User: What surface does this nanobody cover on its target, a phage tail terminator family protein from Cytobacillus?

Target: MITYKDIKLAINSKLINKFNIEVNSNDVKEGFIRPSFFVSLDNIAPSSTVDQVEKSLTVRINYFPTDKDNFSLELLDIQEQLENLFNLKLEVLDRLINIDEVNALTTDGVLEFSFDISFYDGKEEIDYPLMHELDYEKG

Starting nanobody: EVQLVESGGGLVQAGESLRLSCAASGSISSFLQVGWYRQPPGKQREGVAAINLNDATNYAESVKGRFAISKANAKNTVYLQMNSLRPEDTAVYYCKVLYGYEDYWGQGTQVTVSS

Advisor: It covers a helical face from Lys5 to Asn17 and the following loop, from Asn20 to Ile33. Numbering is sequential along each chain, with no antibody scheme. All structures and outcomes here are computed, so real binding may differ.

User: The binder's Asn58, in CDR2, grazes the target's Asn20, Ile21, Glu22 and Ile33. Is binding impaired by Asn58→Lys?

Advisor: Yes, it's predicted to be impaired. Lysine only brushes Asn20, and its charge may be unwelcome beside the isoleucines.

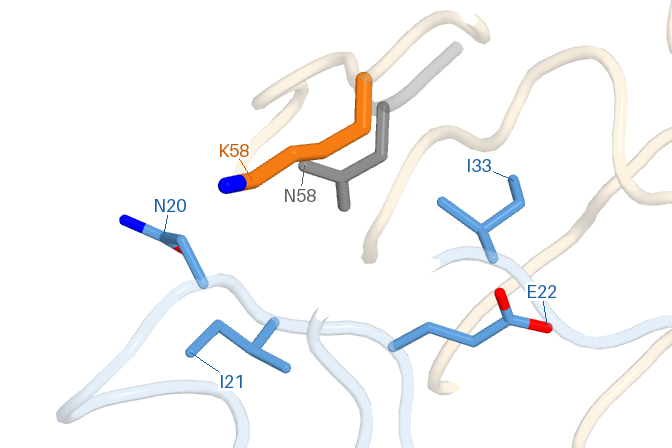
Asn58→Lys near Asn20, Ile21, Glu22 and Ile33, with the old side chain gray, the new one orange and target residues blue. In every panel, a dashed line is a polar contact in that particular model; the text follows the consensus of the predictions, so the two can differ.

User: Tyr101 in CDR3 lies against the target's Lys5 and Lys8, hydrogen-bonding to Lys5 and, through backbone, to Lys8 and Ser25. Is binding gained or reduced with Tyr101→Ser?

Advisor: Gained, in the predictions, making this the best design so far. Serine touches both lysines without those hydrogen bonds, so a smaller residue may simply fit more easily.

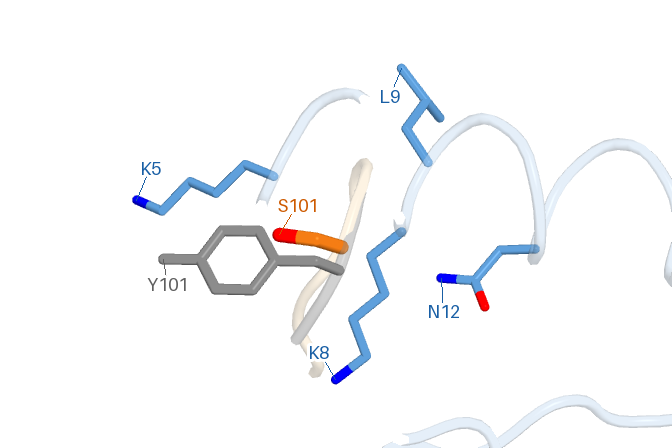
Tyr101→Ser beside the target's Lys5, Lys8, Leu9 and Asn12.

User: Lys96 in CDR3 forms a salt bridge with the target's Glu22 and a hydrogen bond with Asn24. Is Lys96→Ile an upgrade?

Advisor: No, it's a large predicted downgrade, with no reliable binding position. Isoleucine can make neither bond, probably leaving Glu22 without a countercharge.

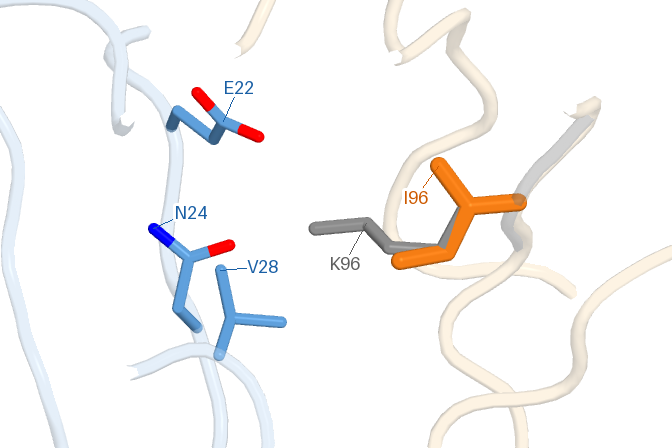
Lys96→Ile, laid onto the earlier design's pose, with the target's Glu22, Asn24 and Val28.

User: Leu32 in CDR1 rests on the target's Leu9, Asn12 and Ile16. What happens to binding with Leu32→Arg?

Advisor: Predicted binding deteriorates sharply, and the nanobody's placement becomes uncertain. A long, charged side chain likely suits this largely hydrophobic patch poorly.

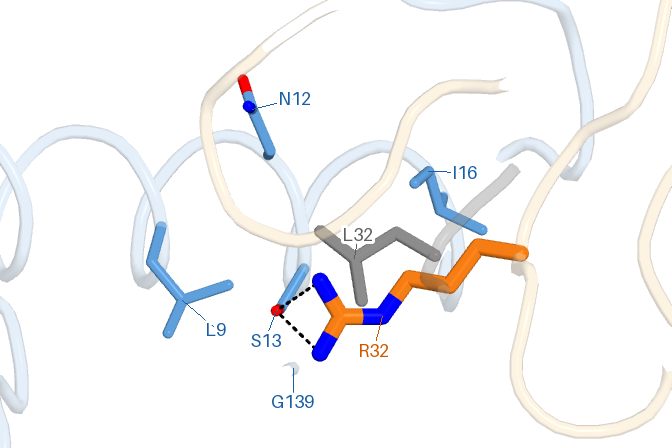
Leu32→Arg with the target's Leu9, Asn12, Ser13 and Ile16.

User: Asn52 in CDR2 touches the target's Ile16 and hydrogen-bonds to Asn20. What does Asn52→Gly do?

Advisor: It greatly weakens predicted binding, leaving no trustworthy arrangement of the complex. Glycine has no side chain for either contact and may also loosen CDR2.

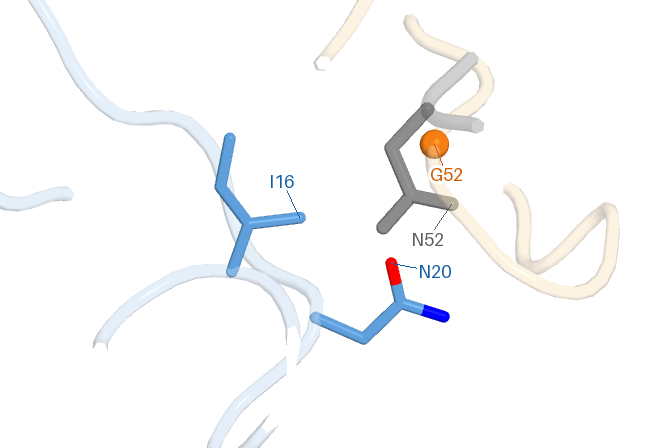
Asn52→Gly near the target's Ile16 and Asn20.

User: Back to Leu32, on the target's Leu9, Asn12 and Ile16: does Leu32→Pro strengthen or weaken the complex?

Advisor: It weakens the modelled complex greatly. Proline reaches only Ile16, and the binder's Gly47 loses its backbone hydrogen bond to the target's Gly31. Despite some new contacts elsewhere, the ring seems too short to cover the patch.

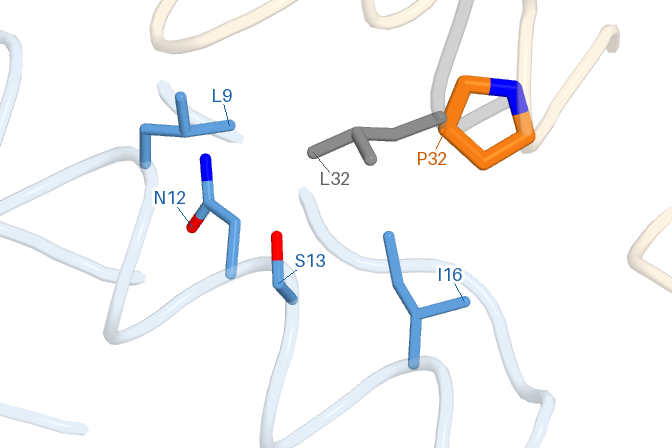
Leu32→Pro beside the target's Leu9, Asn12, Ser13 and Ile16.

User: Tyr99 in CDR3 has no lasting contact with the target. Is binding impaired by Tyr99→Asp?

Advisor: Not at all; predicted binding is enhanced, and this becomes the best design so far, with Ser101 retained. Aspartate makes no lasting contact either, though Ser101 trades packing against the target's Lys8 for a backbone hydrogen bond. The effect may be indirect, through loop shape or charge.

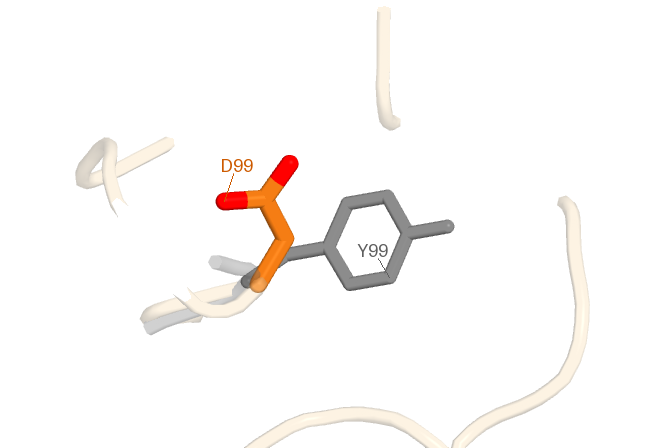
Tyr99→Asp, with no target residue close enough to be drawn.

User: Leu53 in CDR2 just brushes the target's Asn17. Is binding gained or reduced with Leu53→Phe?

Advisor: Neither; predicted binding is about unchanged, so leucine stays. The ring lies against Ile16 and Asn17, but the binder's Asn54 loses its hydrogen bond to Asn20, perhaps cancelling the benefit.

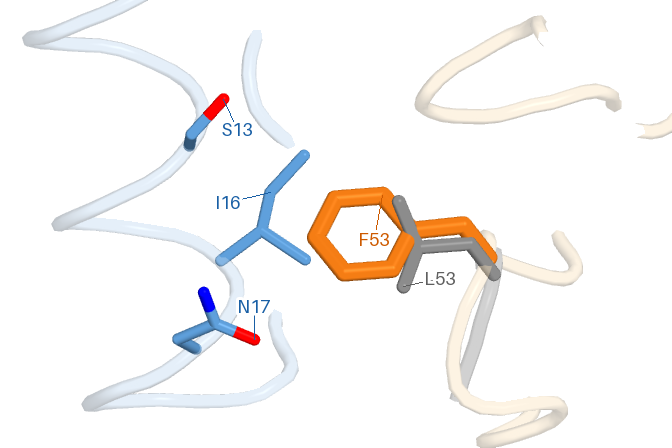
Leu53→Phe near the target's Ser13, Ile16 and Asn17.

User: Asp103 in CDR3 hydrogen-bonds to the target's Ser25, backbone included. Is Asp103→His an upgrade?

Advisor: No, it's predicted to be a sideways move, and aspartate stays. Histidine bonds to the backbone of Val23 and touches Asn24 and Ser25. The binder's Gln33 gains contacts while Asn52, Asn54 and Ser101 lose hydrogen bonds, plausibly an even trade.

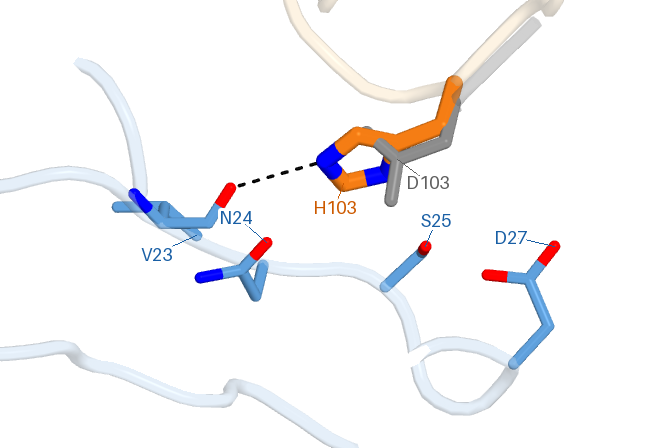
Asp103→His with the target's Val23, Asn24, Ser25 and Asp27.

User: Ala56 in CDR2 sits against the target's Asn20. What happens to binding with Ala56→Ser?

Advisor: Binding is expected to deteriorate. Serine adds a hydrogen bond to Asn20, but the binder's Asn52 loses its own to that residue, and Asn54 loses its bond to Asn17. The hydroxyl seems to disrupt an existing network.

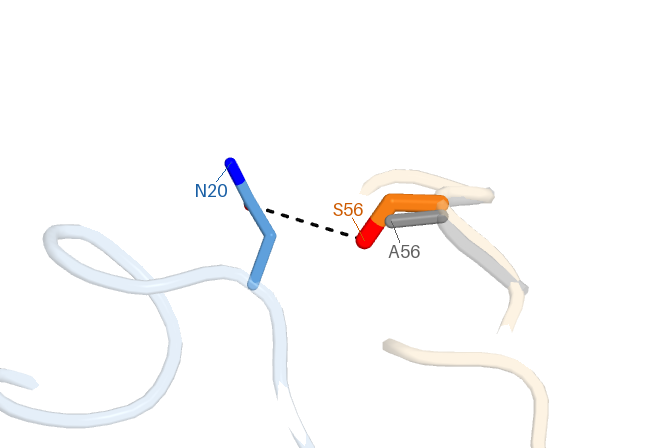
Ala56→Ser beside the target's Asn20.

User: What does Leu32→His do, given leucine's contacts with the target's Leu9, Asn12 and Ile16?

Advisor: It weakens predicted binding severely. Histidine still touches Leu9 and Ile16 and hydrogen-bonds to Ser13, but no longer meets Asn12. With arginine and proline also faring badly, both leucine's shape and its hydrophobicity appear to matter.

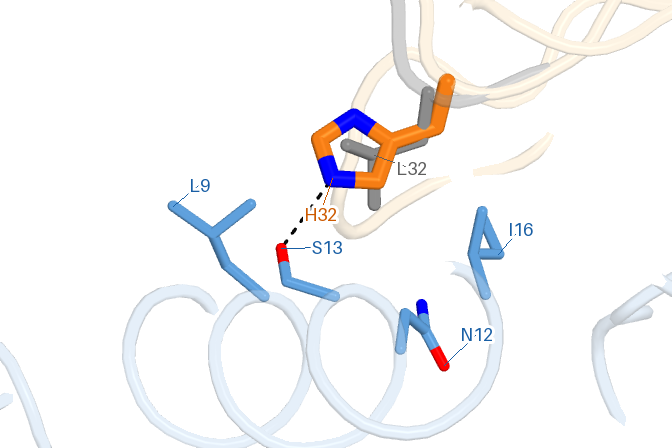
Leu32→His with the target's Leu9, Asn12, Ser13 and Ile16.

User: Asn58 only skims the target's Asn20, Ile21, Glu22 and Ile33. Does Asn58→Gln strengthen or weaken the complex?

Advisor: It does neither in the predictions, so asparagine stays. Glutamine meets both isoleucines and bonds to the backbone of Glu22 and Pro35, while the binder's Glu46 loses contact with Gly31. A neutral amide seems better tolerated here than lysine, though the added contacts bring no net gain.

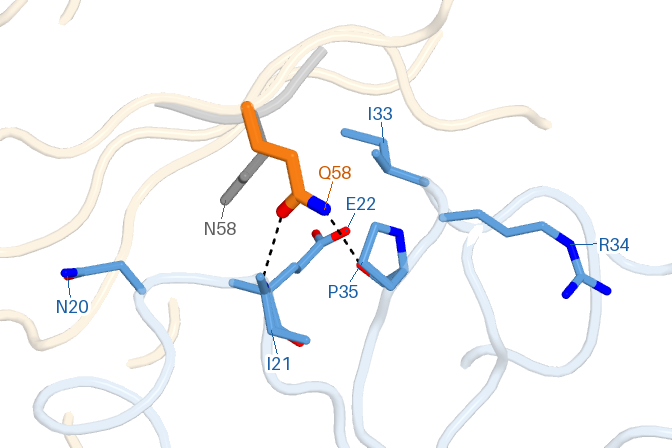
Asn58→Gln near the target's Ile21, Glu22, Ile33 and Pro35.

User: Ser101 touches the target's Lys5 and has a backbone hydrogen bond with Lys8. Is binding impaired by Ser101→Arg?

Advisor: Yes, predicted binding is impaired. Arginine forms a salt bridge with Asp6 and lies along Lys5 and Leu9, but the Lys8 bond goes and the binder's Leu32 loses contact with Leu9. As with tyrosine, bulk may be the problem.

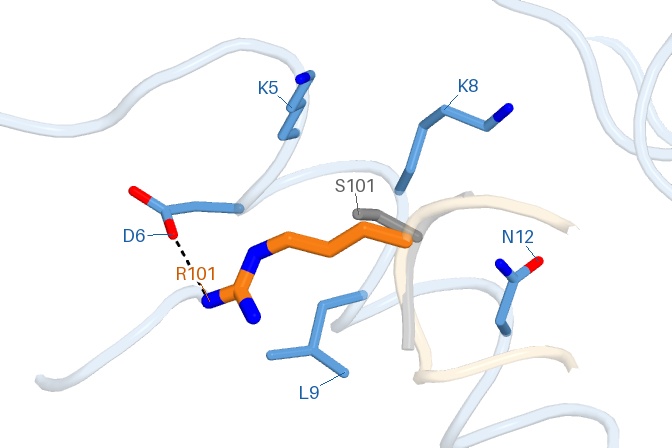
Ser101→Arg with the target's Lys5, Asp6, Lys8 and Leu9.

User: Asn54 in CDR2 hydrogen-bonds to the target's Asn17 and Asn20. Is binding gained or reduced with Asn54→Met?

Advisor: Reduced, by prediction. Methionine leans on Ile16 and Asn17, but that packing apparently cannot replace the amide's hydrogen bonds.

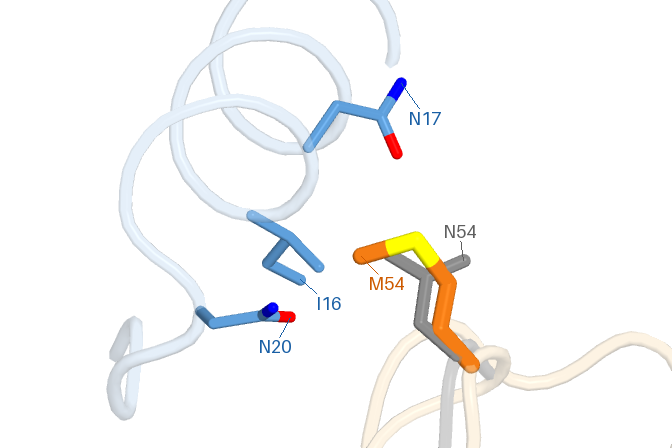
Asn54→Met beside the target's Ile16, Asn17 and Asn20.

User: Gly100 in CDR3 makes a backbone hydrogen bond with the target's Asn12. Is Gly100→Glu an upgrade?

Advisor: No, it's a predicted downgrade. Glutamate keeps that bond and reaches Leu9, while the binder's Leu32 loses contact with Asn12. A side chain here may crowd the interface or strain the loop.

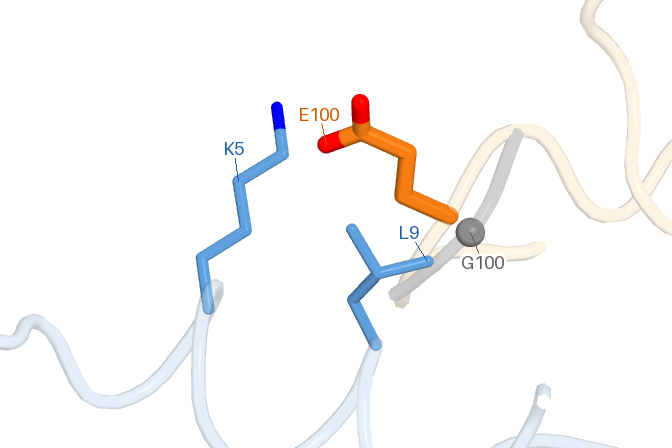
Gly100→Glu near the target's Lys5 and Leu9.

User: What happens to binding with Ser101→Asp, where serine touches the target's Lys5 and bonds through backbone to Lys8?

Advisor: Predicted binding deteriorates. Aspartate touches both lysines but forms no salt bridge, and the backbone bond disappears. Alongside tyrosine and arginine, this suggests the position prefers something both small and uncharged.

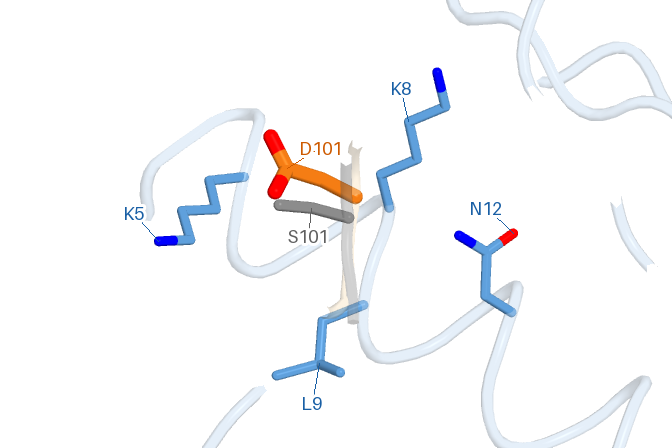
Ser101→Asp with the target's Lys5, Lys8, Leu9 and Asn12.

User: And Gly100, with its backbone bond to the target's Asn12: what does Gly100→Tyr do?

Advisor: It weakens modelled binding. Like glutamate, tyrosine keeps the bond and touches Leu9, so the contacts alone don't explain the loss. Two such different replacements suggest that glycine's small size or backbone freedom matters.

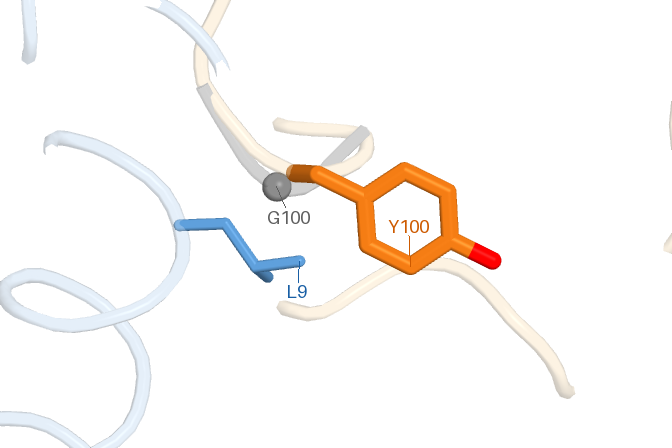
Gly100→Tyr beside the target's Leu9.

User: Which design is best overall?

Advisor: The one carrying Tyr101→Ser and Tyr99→Asp. It is predicted to bind far better than the start, with a confidently modelled interface.

Final nanobody: EVQLVESGGGLVQAGESLRLSCAASGSISSFLQVGWYRQPPGKQREGVAAINLNDATNYAESVKGRFAISKANAKNTVYLQMNSLRPEDTAVYYCKVLDGSEDYWGQGTQVTVSS

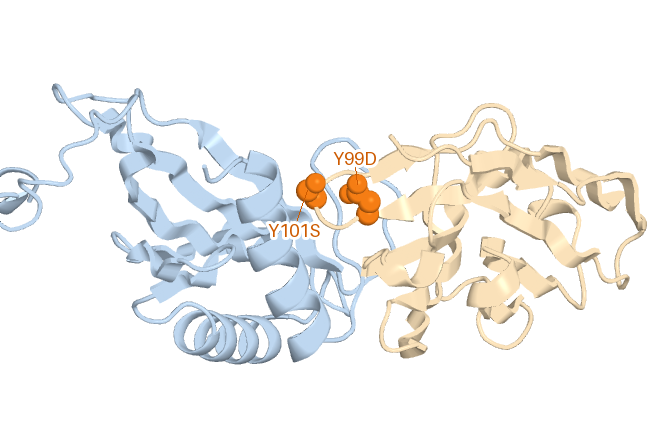
The whole final complex, with the target pale blue, the binder pale orange and the side chains that differ from the start as orange spheres.

User: So what does this target want from a binder?

Advisor: The predictions favor a leucine at binder position 32 on the target's Leu9 and Ile16, a positive Lys96 paired with its Glu22, and an amide at 52 facing Ile16 and Asn20. Replacing these costs the most. Asn54 bonding to the target's Asn17 and Asn20 also helps, as does a small, nonpolar Ala56 alongside.

In CDR3, they favor glycine at 100, a small neutral residue at 101 and aspartate over tyrosine at 99. Positions 53 and 103 tolerate the alternatives tried, and 58 accepts glutamine but suffers with lysine. Avoid bulk or charge at 100 and 101, and be wary of adding a hydrogen bond or salt bridge that displaces existing contacts.